User: The target is Plasmid stabilization protein, from Flavobacteriaceae, and the sequence may be one domain of it. The binder is a nanobody, numbered sequentially along its chain.
Target sequence: MTEENNYLLSVRASEDIRGIARFSIEKFGILQADIYRKGLTSFLNNLGNTPEIGREYIAIKRHMLSRFRFKAHSIFYHSIDKRIFIVRILGNKMSFIKHLESK
Starting nanobody, the first reference: QVQLVESGGGLVQPGGSLRLSCAASGSSLSFSSMGWYRQAPGEQRESVASMSRSGGTRYADSVKGRFTISRDNAKNTVALQMNSLKPEDTAVYYCHAIDIRGFTFTHYWGQGTQVTVSS

The predicted pose of the binder on its target:
């Protein structure tokens, strides 16, 4: 089933999402930020249901991380059983290696 | 109106091979993913194999090494070469495609084609 527990968030990914929300509120207001947040949550659930749409990116700590570019961000994740584990959601202009390895 | 049409199912002996094909009609959509699911009687539908637009593949553990998915993006077709078939591969096989726009995934399903592996 696709709508329940298709993904898990790391602590840092949860922080990443909160940062995106704060930025969205500052730039676009709370209504648009809420629309984006709900959309992103729905997107992550669907991504967990079809993880193959991301490309393999880099192996870190015995996991091959996949990357999927979504708007101004990239979602980094790996499979865990029948779900995905979201490691980070980073802005596309960030140094991915630096931020992925700091965990 | 998008329609996915499967072909290639049938009855085959254990160890045999079948090739399933699926064509998308009614749209020029460039699907983010095309692939195959299967469902045996009394069981939940499960993913068998999929291929992204960029060529990334995923296979169920139970079919790795035996099944090969291929895709022609220009014709919006996907095929599944099934070798070394086993009785447990018996199921209705469904073509599946995903179009992604904004935050929304739109799923398309074919009608299914029966694959039966029996002595």
């Amino acid at each position: 089933m696709t709508e329940e527990n298709n993904y898990l968030l790391s602590v840092r990914a949860s922080e990443d999402i909160r940062g995106i929300a704060r930025f969205s509120i500052e730039k676009f207001g709370i209504l648009q930020a809420d629309i984006y947040r709900k959309g992103l949550t729905s997107f992550l659930n669907n991504l967990g249901n079809t993880p193959e749409i991301g490309r393999e990116y880099i192996a870190i700590k015995r996991h091959m991380l996949s990357r999927f570019r979504f708007k101004a961000h990239s979602i980094f994740y790996h499979s865990i059983d029948k779900r995905i584990f979201i490691v980070r959601i980073l802005g596309n202009k960030m140094s991915f290696i630096k931020h992925l390895e700091s965990k | 109106q998008v329609q996915l049409v499967e072909s290639g199912g049938g009855l085959v002996q254990p160890g045999g091979s079948l090739r399933l094909s699926c064509a998308a009609s009614g749209s020029s959509l460039s699907f983010s993913s095309m692939g195959w699911y299967r469902q045996a009687p009394g069981e939940q539908r499960e993913s068998v194999a999929s291929m992204s637009r960029s060529g990334g593949t995923r296979y169920a553990d139970s079919v790795k090494g035996r099944f090969t998915i291929s895709r022609d993006n220009a014709k919006n077709t996907v095929a599944l070469q099934m070798n070394s078939l086993k009785p447990e591969d018996t199921a209705v096989y469904y073509c599946h495609a995903i179009d992604i726009r904004g935050f929304t995934f739109t799923h398309y399903w074919g009608q299914g084609t029966q694959v039966t592996v029996s002595s």
Everything said here about structures and effects is computed, from predicted complexes judged at their interface, and not measured. The first mutant combines three swaps: S33L in CDR1, with I98V and G102N in CDR3. How does it compare?

Advisor: It underperforms the reference in silico, so none of the three swaps is kept. In the reference, the binder's Ser33 packs against target Ile53, Ile98 packs against target Thr50, and Gly102 lies close to target Phe43 and Phe70. In the mutant, the model cannot place any of the three new side chains with confidence. One possible reason is that the larger Leu33 and Asn102 fit poorly, but the swaps came together, so the fault cannot be assigned to any one of them.

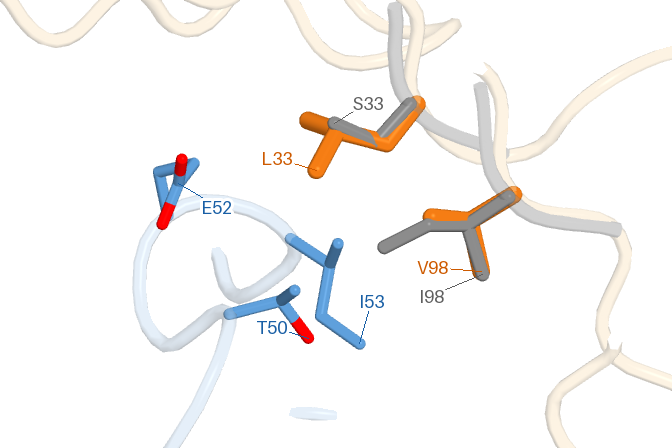
Close-up of S33L and I98V, with old side chains in gray, new ones in orange and target residues Thr50, Glu52 and Ile53 in blue. The close-ups each come from a single predicted structure, whose polar contacts are dashed; the discussion ignores those that don't recur across predictions.

User: Next is a single swap in CDR2, R58W. It trades a long, positively charged side chain for a large aromatic one. What happens?

Advisor: The swap is computed to be unfavorable, and the reference keeps Arg58. That arginine packs on target Pro51 and Glu52 and hydrogen-bonds to target Ser79. Trp58 has no reliably predicted position, so no replacement contacts can be claimed for it. A likely factor is the lost positive charge beside the acidic Glu52, which a neutral ring cannot replace.

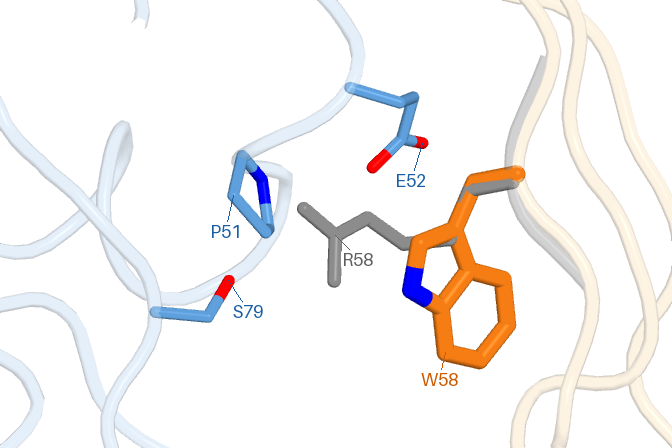
Close-up of R58W laid onto the reference pose, with target residues Pro51, Glu52 and Ser79.

User: Moving to CDR3, F103Y keeps the aromatic ring and adds a hydroxyl. Does that matter?

Advisor: Computed binding goes up, and F103Y is carried into the new reference. Phe103 packs on target Tyr36, Gly39, Leu40, Phe70 and Lys71. Tyr103 packs on target Phe43, Phe70 and Lys71, and its side chain also hydrogen-bonds to the backbone of Lys71. The whole nanobody shifts on the target as well: the side chains of the binder's Ser52 and Arg58 gain hydrogen bonds to the backbones of target Glu52 and Asn49. The hydroxyl probably helps by adding polar bonding to a ring that still packs, though the shift makes its own share hard to separate.

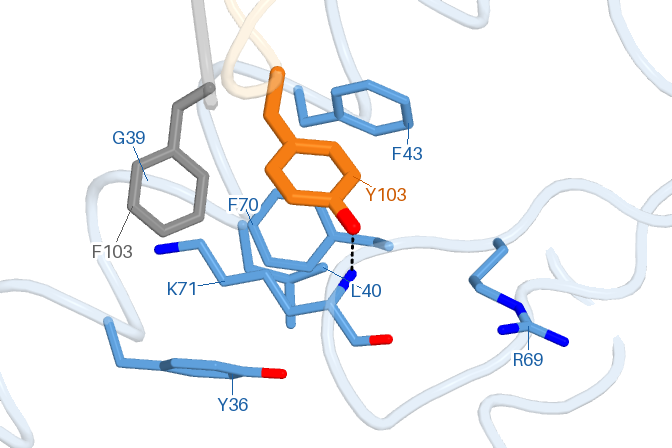
Close-up of F103Y, with target residues Tyr36, Gly39, Leu40, Phe43, Arg69, Phe70 and Lys71.

User: With Tyr103 in place, the next mutant carries I100V, a slightly shorter greasy side chain in the same loop. How does it fare?

Advisor: It is predicted to destabilize the complex, so Ile100 stays. Ile100 makes only light contact with target Ile53 and Phe68. Val100 packs more firmly on Phe68 but no longer touches Ile53, and the hydrogen bond from Tyr103 to the backbone of target Lys71 disappears. The shorter side chain may fill the space between the two target residues less well, with a knock-on effect on Tyr103.

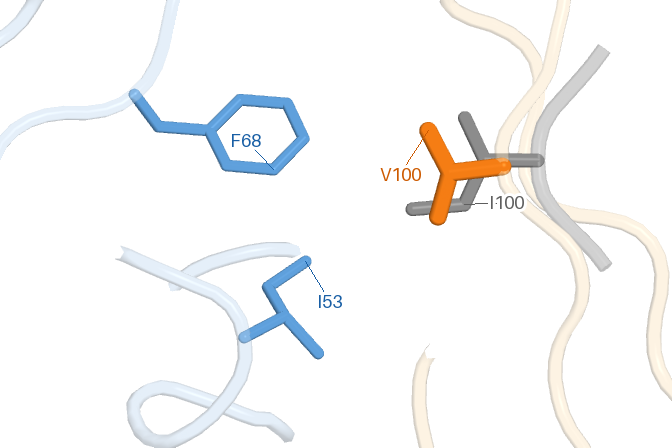
Close-up of I100V, with target residues Ile53 and Phe68.

User: In CDR2, S52A removes a hydroxyl. Ser52 is one of the residues that gained a hydrogen bond when the pose shifted. Is that bond needed?

Advisor: Apparently not: computed binding stays about level, and the reference is unchanged. Ser52 packs on target Glu52 and bonds to its backbone. Ala52 gives up the bond but packs on both Glu52 and Ile53. The added greasy contact plausibly offsets the lost polar one.

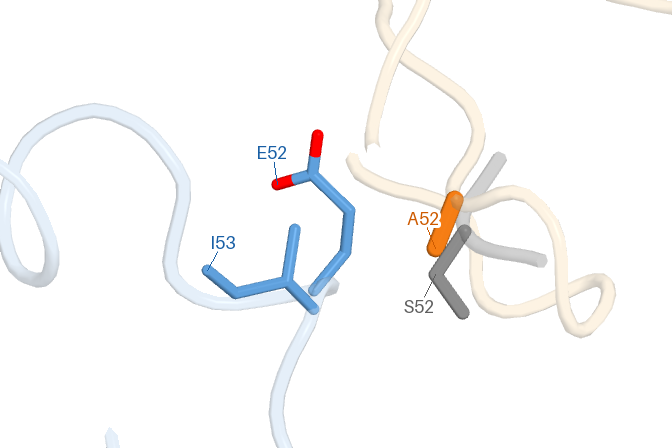
Close-up of S52A, with target residues Glu52 and Ile53.

User: F105Q, in CDR3, exchanges an aromatic ring for a polar amide. What is the effect?

Advisor: Computed binding goes down by a wide margin, and Phe105 is retained. Its ring packs on target Phe43, Asn46 and Ile53, a largely greasy patch. Gln105 is not placed with any confidence there. The simplest inference is that a polar, non-aromatic side chain cannot replace the ring's packing on Phe43 and Ile53.

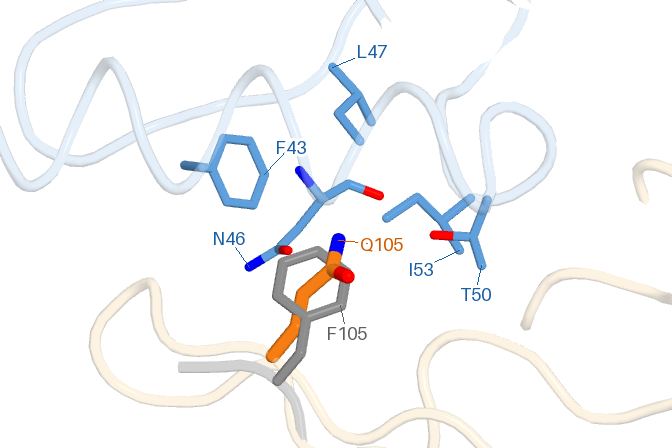
Close-up of F105Q, with target residues Phe43, Asn46, Leu47, Thr50 and Ile53.

User: Another triple mutant: S52T and S54D in CDR2, plus Y103F, which restores the original residue in CDR3. Does the combination work?

Advisor: No, it is computed to be unfavorable, and all three swaps are dropped. Asp54 does form a salt bridge with target Arg55, where Ser54 had only brushed against it. Thr52, however, just grazes target Ile53 and Arg55, losing Ser52's bond and packing at Glu52. Phe103 returns to its earlier set of neighbors, without the bond to the Lys71 backbone. The pose shifts again, and the binder's Ser33 and Ser50 lose their hydrogen bonds to target Glu52, while Tyr37 gains one. The new charge pair seems not to make up for these losses, but no single swap can be blamed.

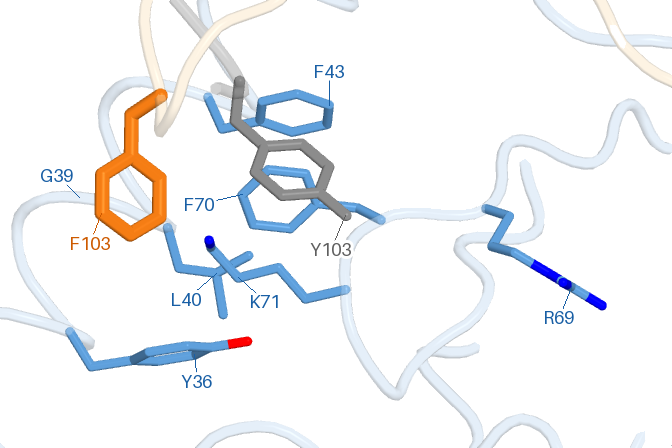
Close-up of Y103F, with target residues Tyr36, Gly39, Leu40, Phe43, Arg69, Phe70 and Lys71.

User: S33A tests CDR1 alone, taking the hydroxyl off Ser33. What do the predictions say?

Advisor: They show essentially no change, and the reference keeps Ser33. The serine hydrogen-bonds to target Glu52. Ala33 cannot, and only lightly touches Glu52 and Ile53. In this context, that one polar bond appears to contribute little.

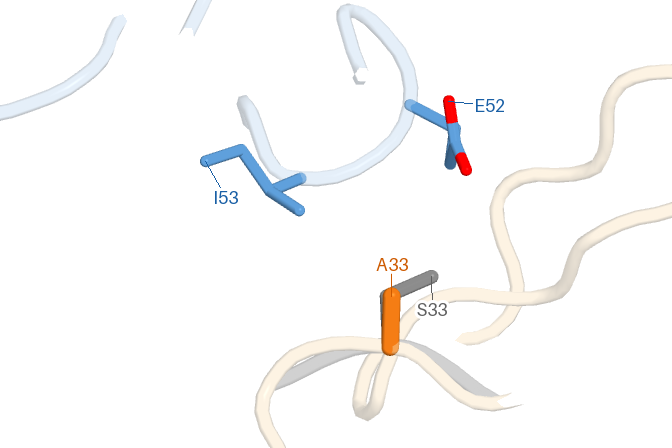
Close-up of S33A, with target residues Glu52 and Ile53.

User: Back to position 58, now with R58H. Histidine is shorter than arginine and less reliably charged. Is it an adequate stand-in?

Advisor: It underperforms in silico, so Arg58 remains. In the current pose, the arginine forms a salt bridge with target Glu52, packs on Pro51 and hydrogen-bonds to the backbone of Asn49. His58 keeps only the packing on Pro51. Its shorter reach and weaker positive charge are the probable reasons.

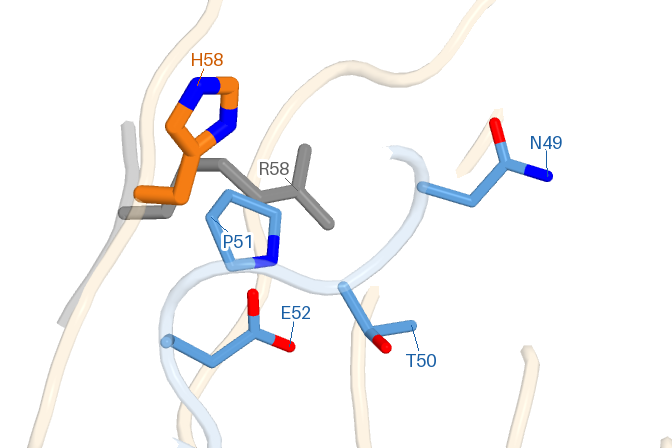
Close-up of R58H, with target residues Asn49, Thr50, Pro51 and Glu52.

User: S54K places a long, positive side chain in CDR2, at the residue near target Arg55. Does it help or hurt?

Advisor: Neither: the computed effect is close to neutral, and Ser54 stays in the reference. Ser54 makes only slight contact with Arg55, and Lys54 holds no lasting contact with the target at all. Two positive charges would tend to repel, and a flexible lysine can probably point away at little cost.

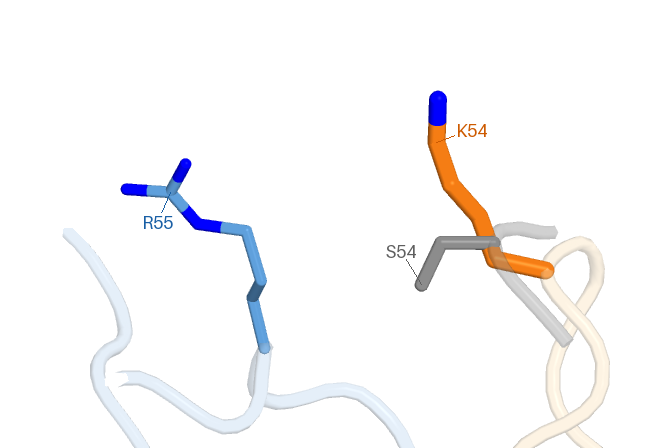
Close-up of S54K, with target residue Arg55.

User: At position 103, Y103E replaces the ring with a negative charge. Target Lys71 is positively charged and close by. How does that play out?

Advisor: Computed binding goes down, and Tyr103 is kept. Tyr103 packs on target Phe43, Phe70 and Lys71 and bonds to the Lys71 backbone. Glu103 has no dependable predicted position, so a salt bridge to Lys71 cannot be claimed. Losing the aromatic ring beside two phenylalanines likely outweighs any attraction between the charges.

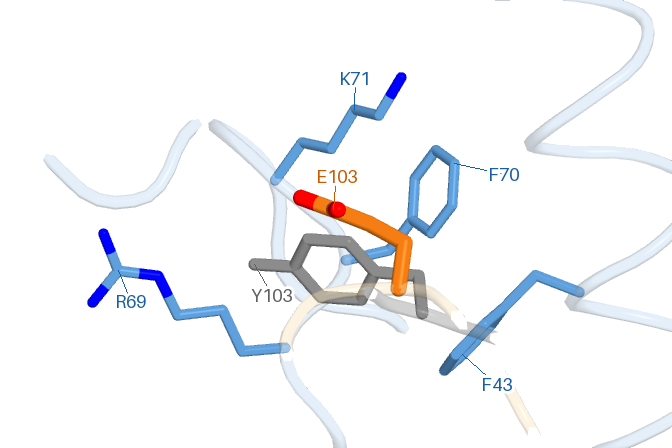
Close-up of Y103E, with target residues Phe43, Arg69, Phe70 and Lys71.

User: G56L, in CDR2, gives a bare glycine a bulky greasy side chain. What does the model make of it?

Advisor: The swap is predicted to destabilize the complex, and Gly56 stays. The glycine sits at the edge of contact with target Glu52. Leu56 packs on target Glu56 instead, so it does gain a neighbor, but an acidic one. A greasy side chain is poorly matched to a charged partner, which may be why the extra contact brings no benefit.

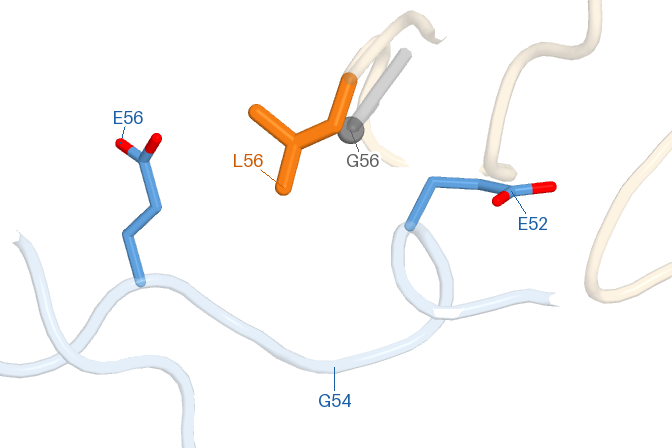
Close-up of G56L, with target residues Glu52, Gly54 and Glu56.

User: I98V appeared in the first triple mutant. Here it stands alone, on the reference with Tyr103. What is its effect?

Advisor: It outperforms the reference in silico, and I98V is carried forward alongside F103Y. Ile98 packs on target Thr50, while the smaller Val98 barely reaches it. Elsewhere in CDR3, the binder's His107 gains a hydrogen bond to target Asn46. That bond may account for the gain, although the direct contacts at position 98 do not.

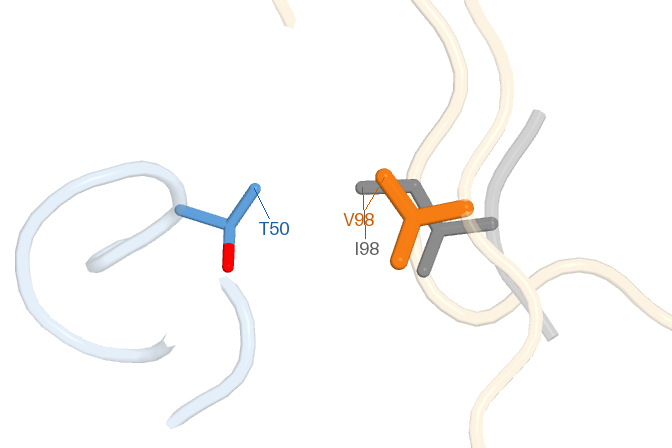
Close-up of I98V, with target residue Thr50.

User: On this new reference, S52N puts a larger polar side chain at position 52. Does it use the target better than serine?

Advisor: It is computed to be strongly unfavorable, so Ser52 remains. This is surprising from the contacts nearby: the Asn52 side chain bonds to the backbones of target Glu52 and Gly54 and packs on Glu52 and Ile53. The binder's Ser33, Arg58 and Ile100 gain packing too. The recorded loss is the hydrogen bond from His107 to target Asn46. That may contribute, but the contacts do not really explain so large a drop.

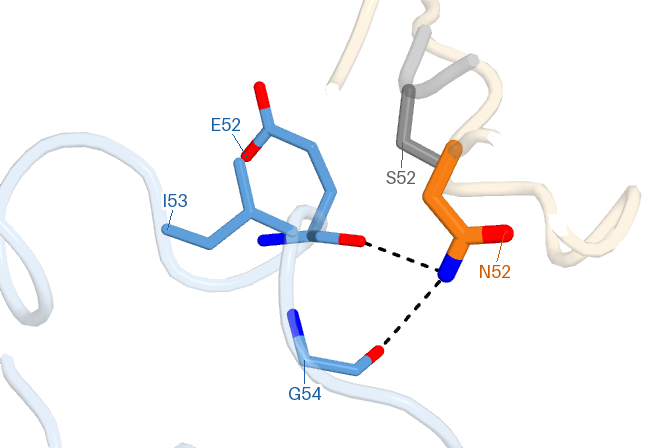
Close-up of S52N, with target residues Glu52, Ile53 and Gly54.

User: R58S is a further change at position 58, to a small, uncharged side chain. What follows?

Advisor: Computed binding falls heavily, and the reference holds on to Arg58. In this comparison the arginine packs on target Pro51, whereas Ser58 only skims Pro51 and Glu52. Serine has neither the length nor the positive charge of arginine, and that is the most likely reason.

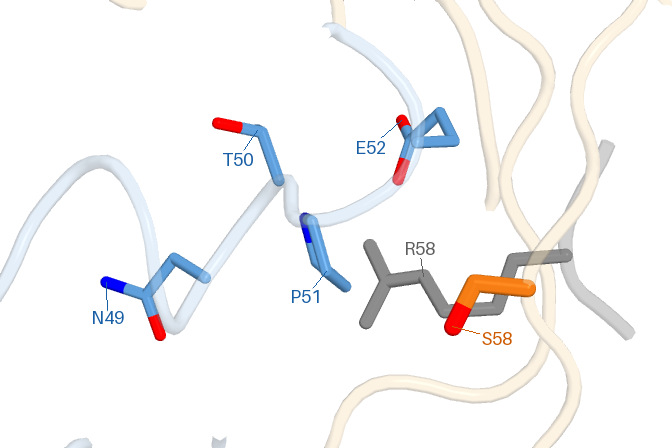
Close-up of R58S, with target residues Asn49, Thr50, Pro51 and Glu52.

User: The next mutant joins S32N in CDR1, G56S in CDR2 and T104I in CDR3. How does the trio do?

Advisor: It is predicted to stabilize the complex, and all three swaps enter the reference. The one visible change in contact is at position 56, where Ser56 packs on target Glu52 and Gly56 had only touched it. Asn32 brushes target Ile53 just as Ser32 did, and neither Thr104 nor Ile104 keeps a steady contact. A small polar side chain suits the acidic Glu52, but the swaps were not separated, so Ser56 cannot be given the credit.

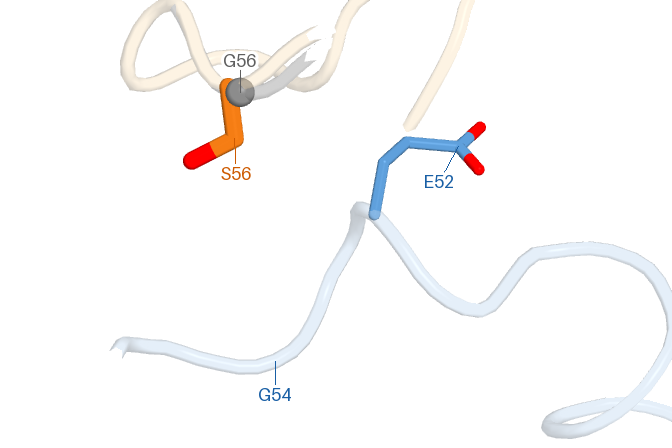
Close-up of G56S, with target residues Glu52 and Gly54.

User: S33A comes up again, now on the reference with those three swaps. Is it still neutral?

Advisor: No, this time computed binding goes down, and Ser33 is kept. The local change looks much as before: the serine's hydrogen bond to target Glu52 is lost, and Ala33 lies loosely against Thr50, Glu52 and Ile53. The missing polar bond may matter more in this context, but the contacts do not show why.

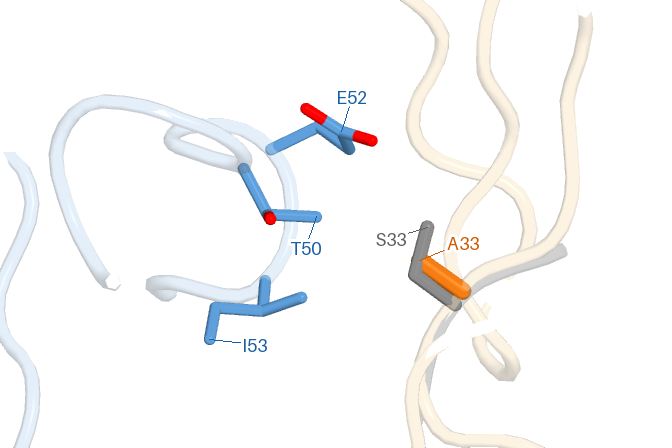
Close-up of S33A, with target residues Thr50, Glu52 and Ile53.

User: What if S33A is combined with S54G in CDR2 and I100V in CDR3?

Advisor: The combination is computed to be far less favorable, and the reference stands. Ala33 now packs on target Glu52 and Ile53, Gly54 touches Arg55 as lightly as Ser54 did, and Val100 packs on Phe68 while losing Ile53. Ser56 gains contacts with target Glu56, but the hydrogen bonds from Ser50 to Glu52 and from Arg58 to the Asn49 backbone are gone. The lost polar bonds probably weigh more than the new packing. S33A and I100V each lower computed binding on their own in at least one reference, while S54G is never tested alone.

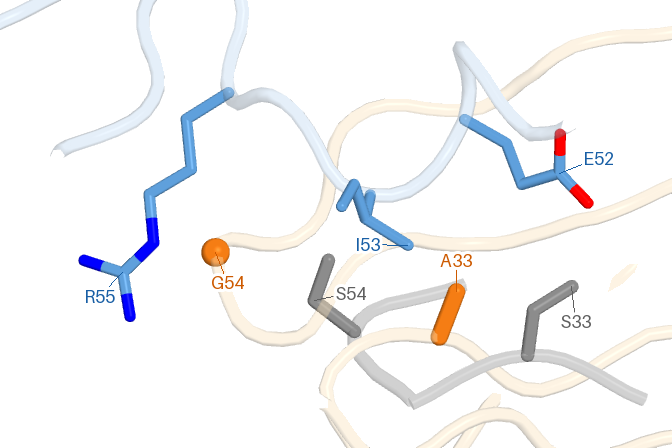
Close-up of S33A and S54G, with target residues Glu52, Ile53 and Arg55.

User: That is the last mutant. Which design comes out on top?

Advisor: The best is the current reference, which carries F103Y, I98V, S32N, G56S and T104I. It is predicted to bind far better than the starting nanobody, though the model's confidence in its interface is only moderate.
Final nanobody: QVQLVESGGGLVQPGGSLRLSCAASGSSLSFNSMGWYRQAPGEQRESVASMSRSGSTRYADSVKGRFTISRDNAKNTVALQMNSLKPEDTAVYYCHAVDIRGYIFTHYWGQGTQVTVSS

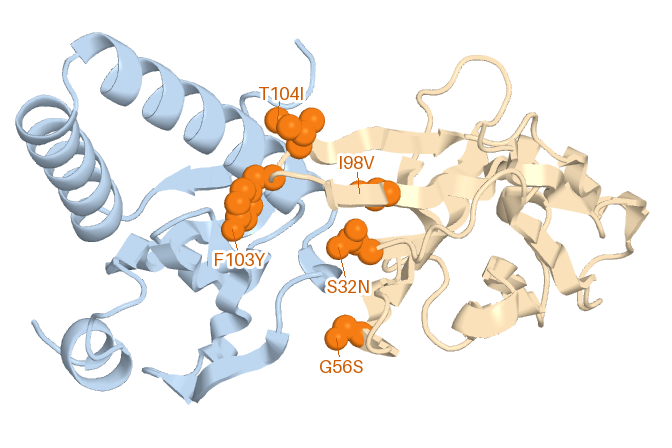
The whole final complex, target in pale blue and nanobody in pale orange, with the side chains that differ from the start as orange spheres.

User: What, then, does this target want from a binder?

Advisor: The predictions favor an aromatic anchor in CDR3 and a positive charge in CDR2. Position 105 needs a large aromatic side chain against target Phe43 and Ile53, and glutamine there is very costly. Position 103 also favors a ring, best as tyrosine, which can pack on Phe43 and Phe70 and bond to the Lys71 backbone. Glutamate fails there, and phenylalanine does less well, though its return was tested only with other swaps.

Position 58 calls for arginine, facing target Pro51 and Glu52. Tryptophan, histidine and serine all lower computed binding. Around the same Glu52, small polar side chains do well. Ser50 bonds to it in the final design but was never varied. Ser33 is worth keeping, since alanine is neutral in one reference and harmful in a later one. At position 52, serine and alanine are about equal, while asparagine is much worse for reasons the contacts leave unclear. Position 56 disfavors leucine, and serine is acceptable there, within a trio that helps as a whole.

In the rest of CDR3, isoleucine is preferred over valine at position 100, but valine over isoleucine at position 98. Position 54 tolerates lysine, and an added salt bridge to Arg55 did not rescue the mutant that contained it. The main things to avoid are polar or charged replacements for the CDR3 rings, loss of the arginine at 58, and greasy bulk beside the target's acidic residues. A new contact is not a gain in itself: several mutants add contacts and still come out worse in the predictions.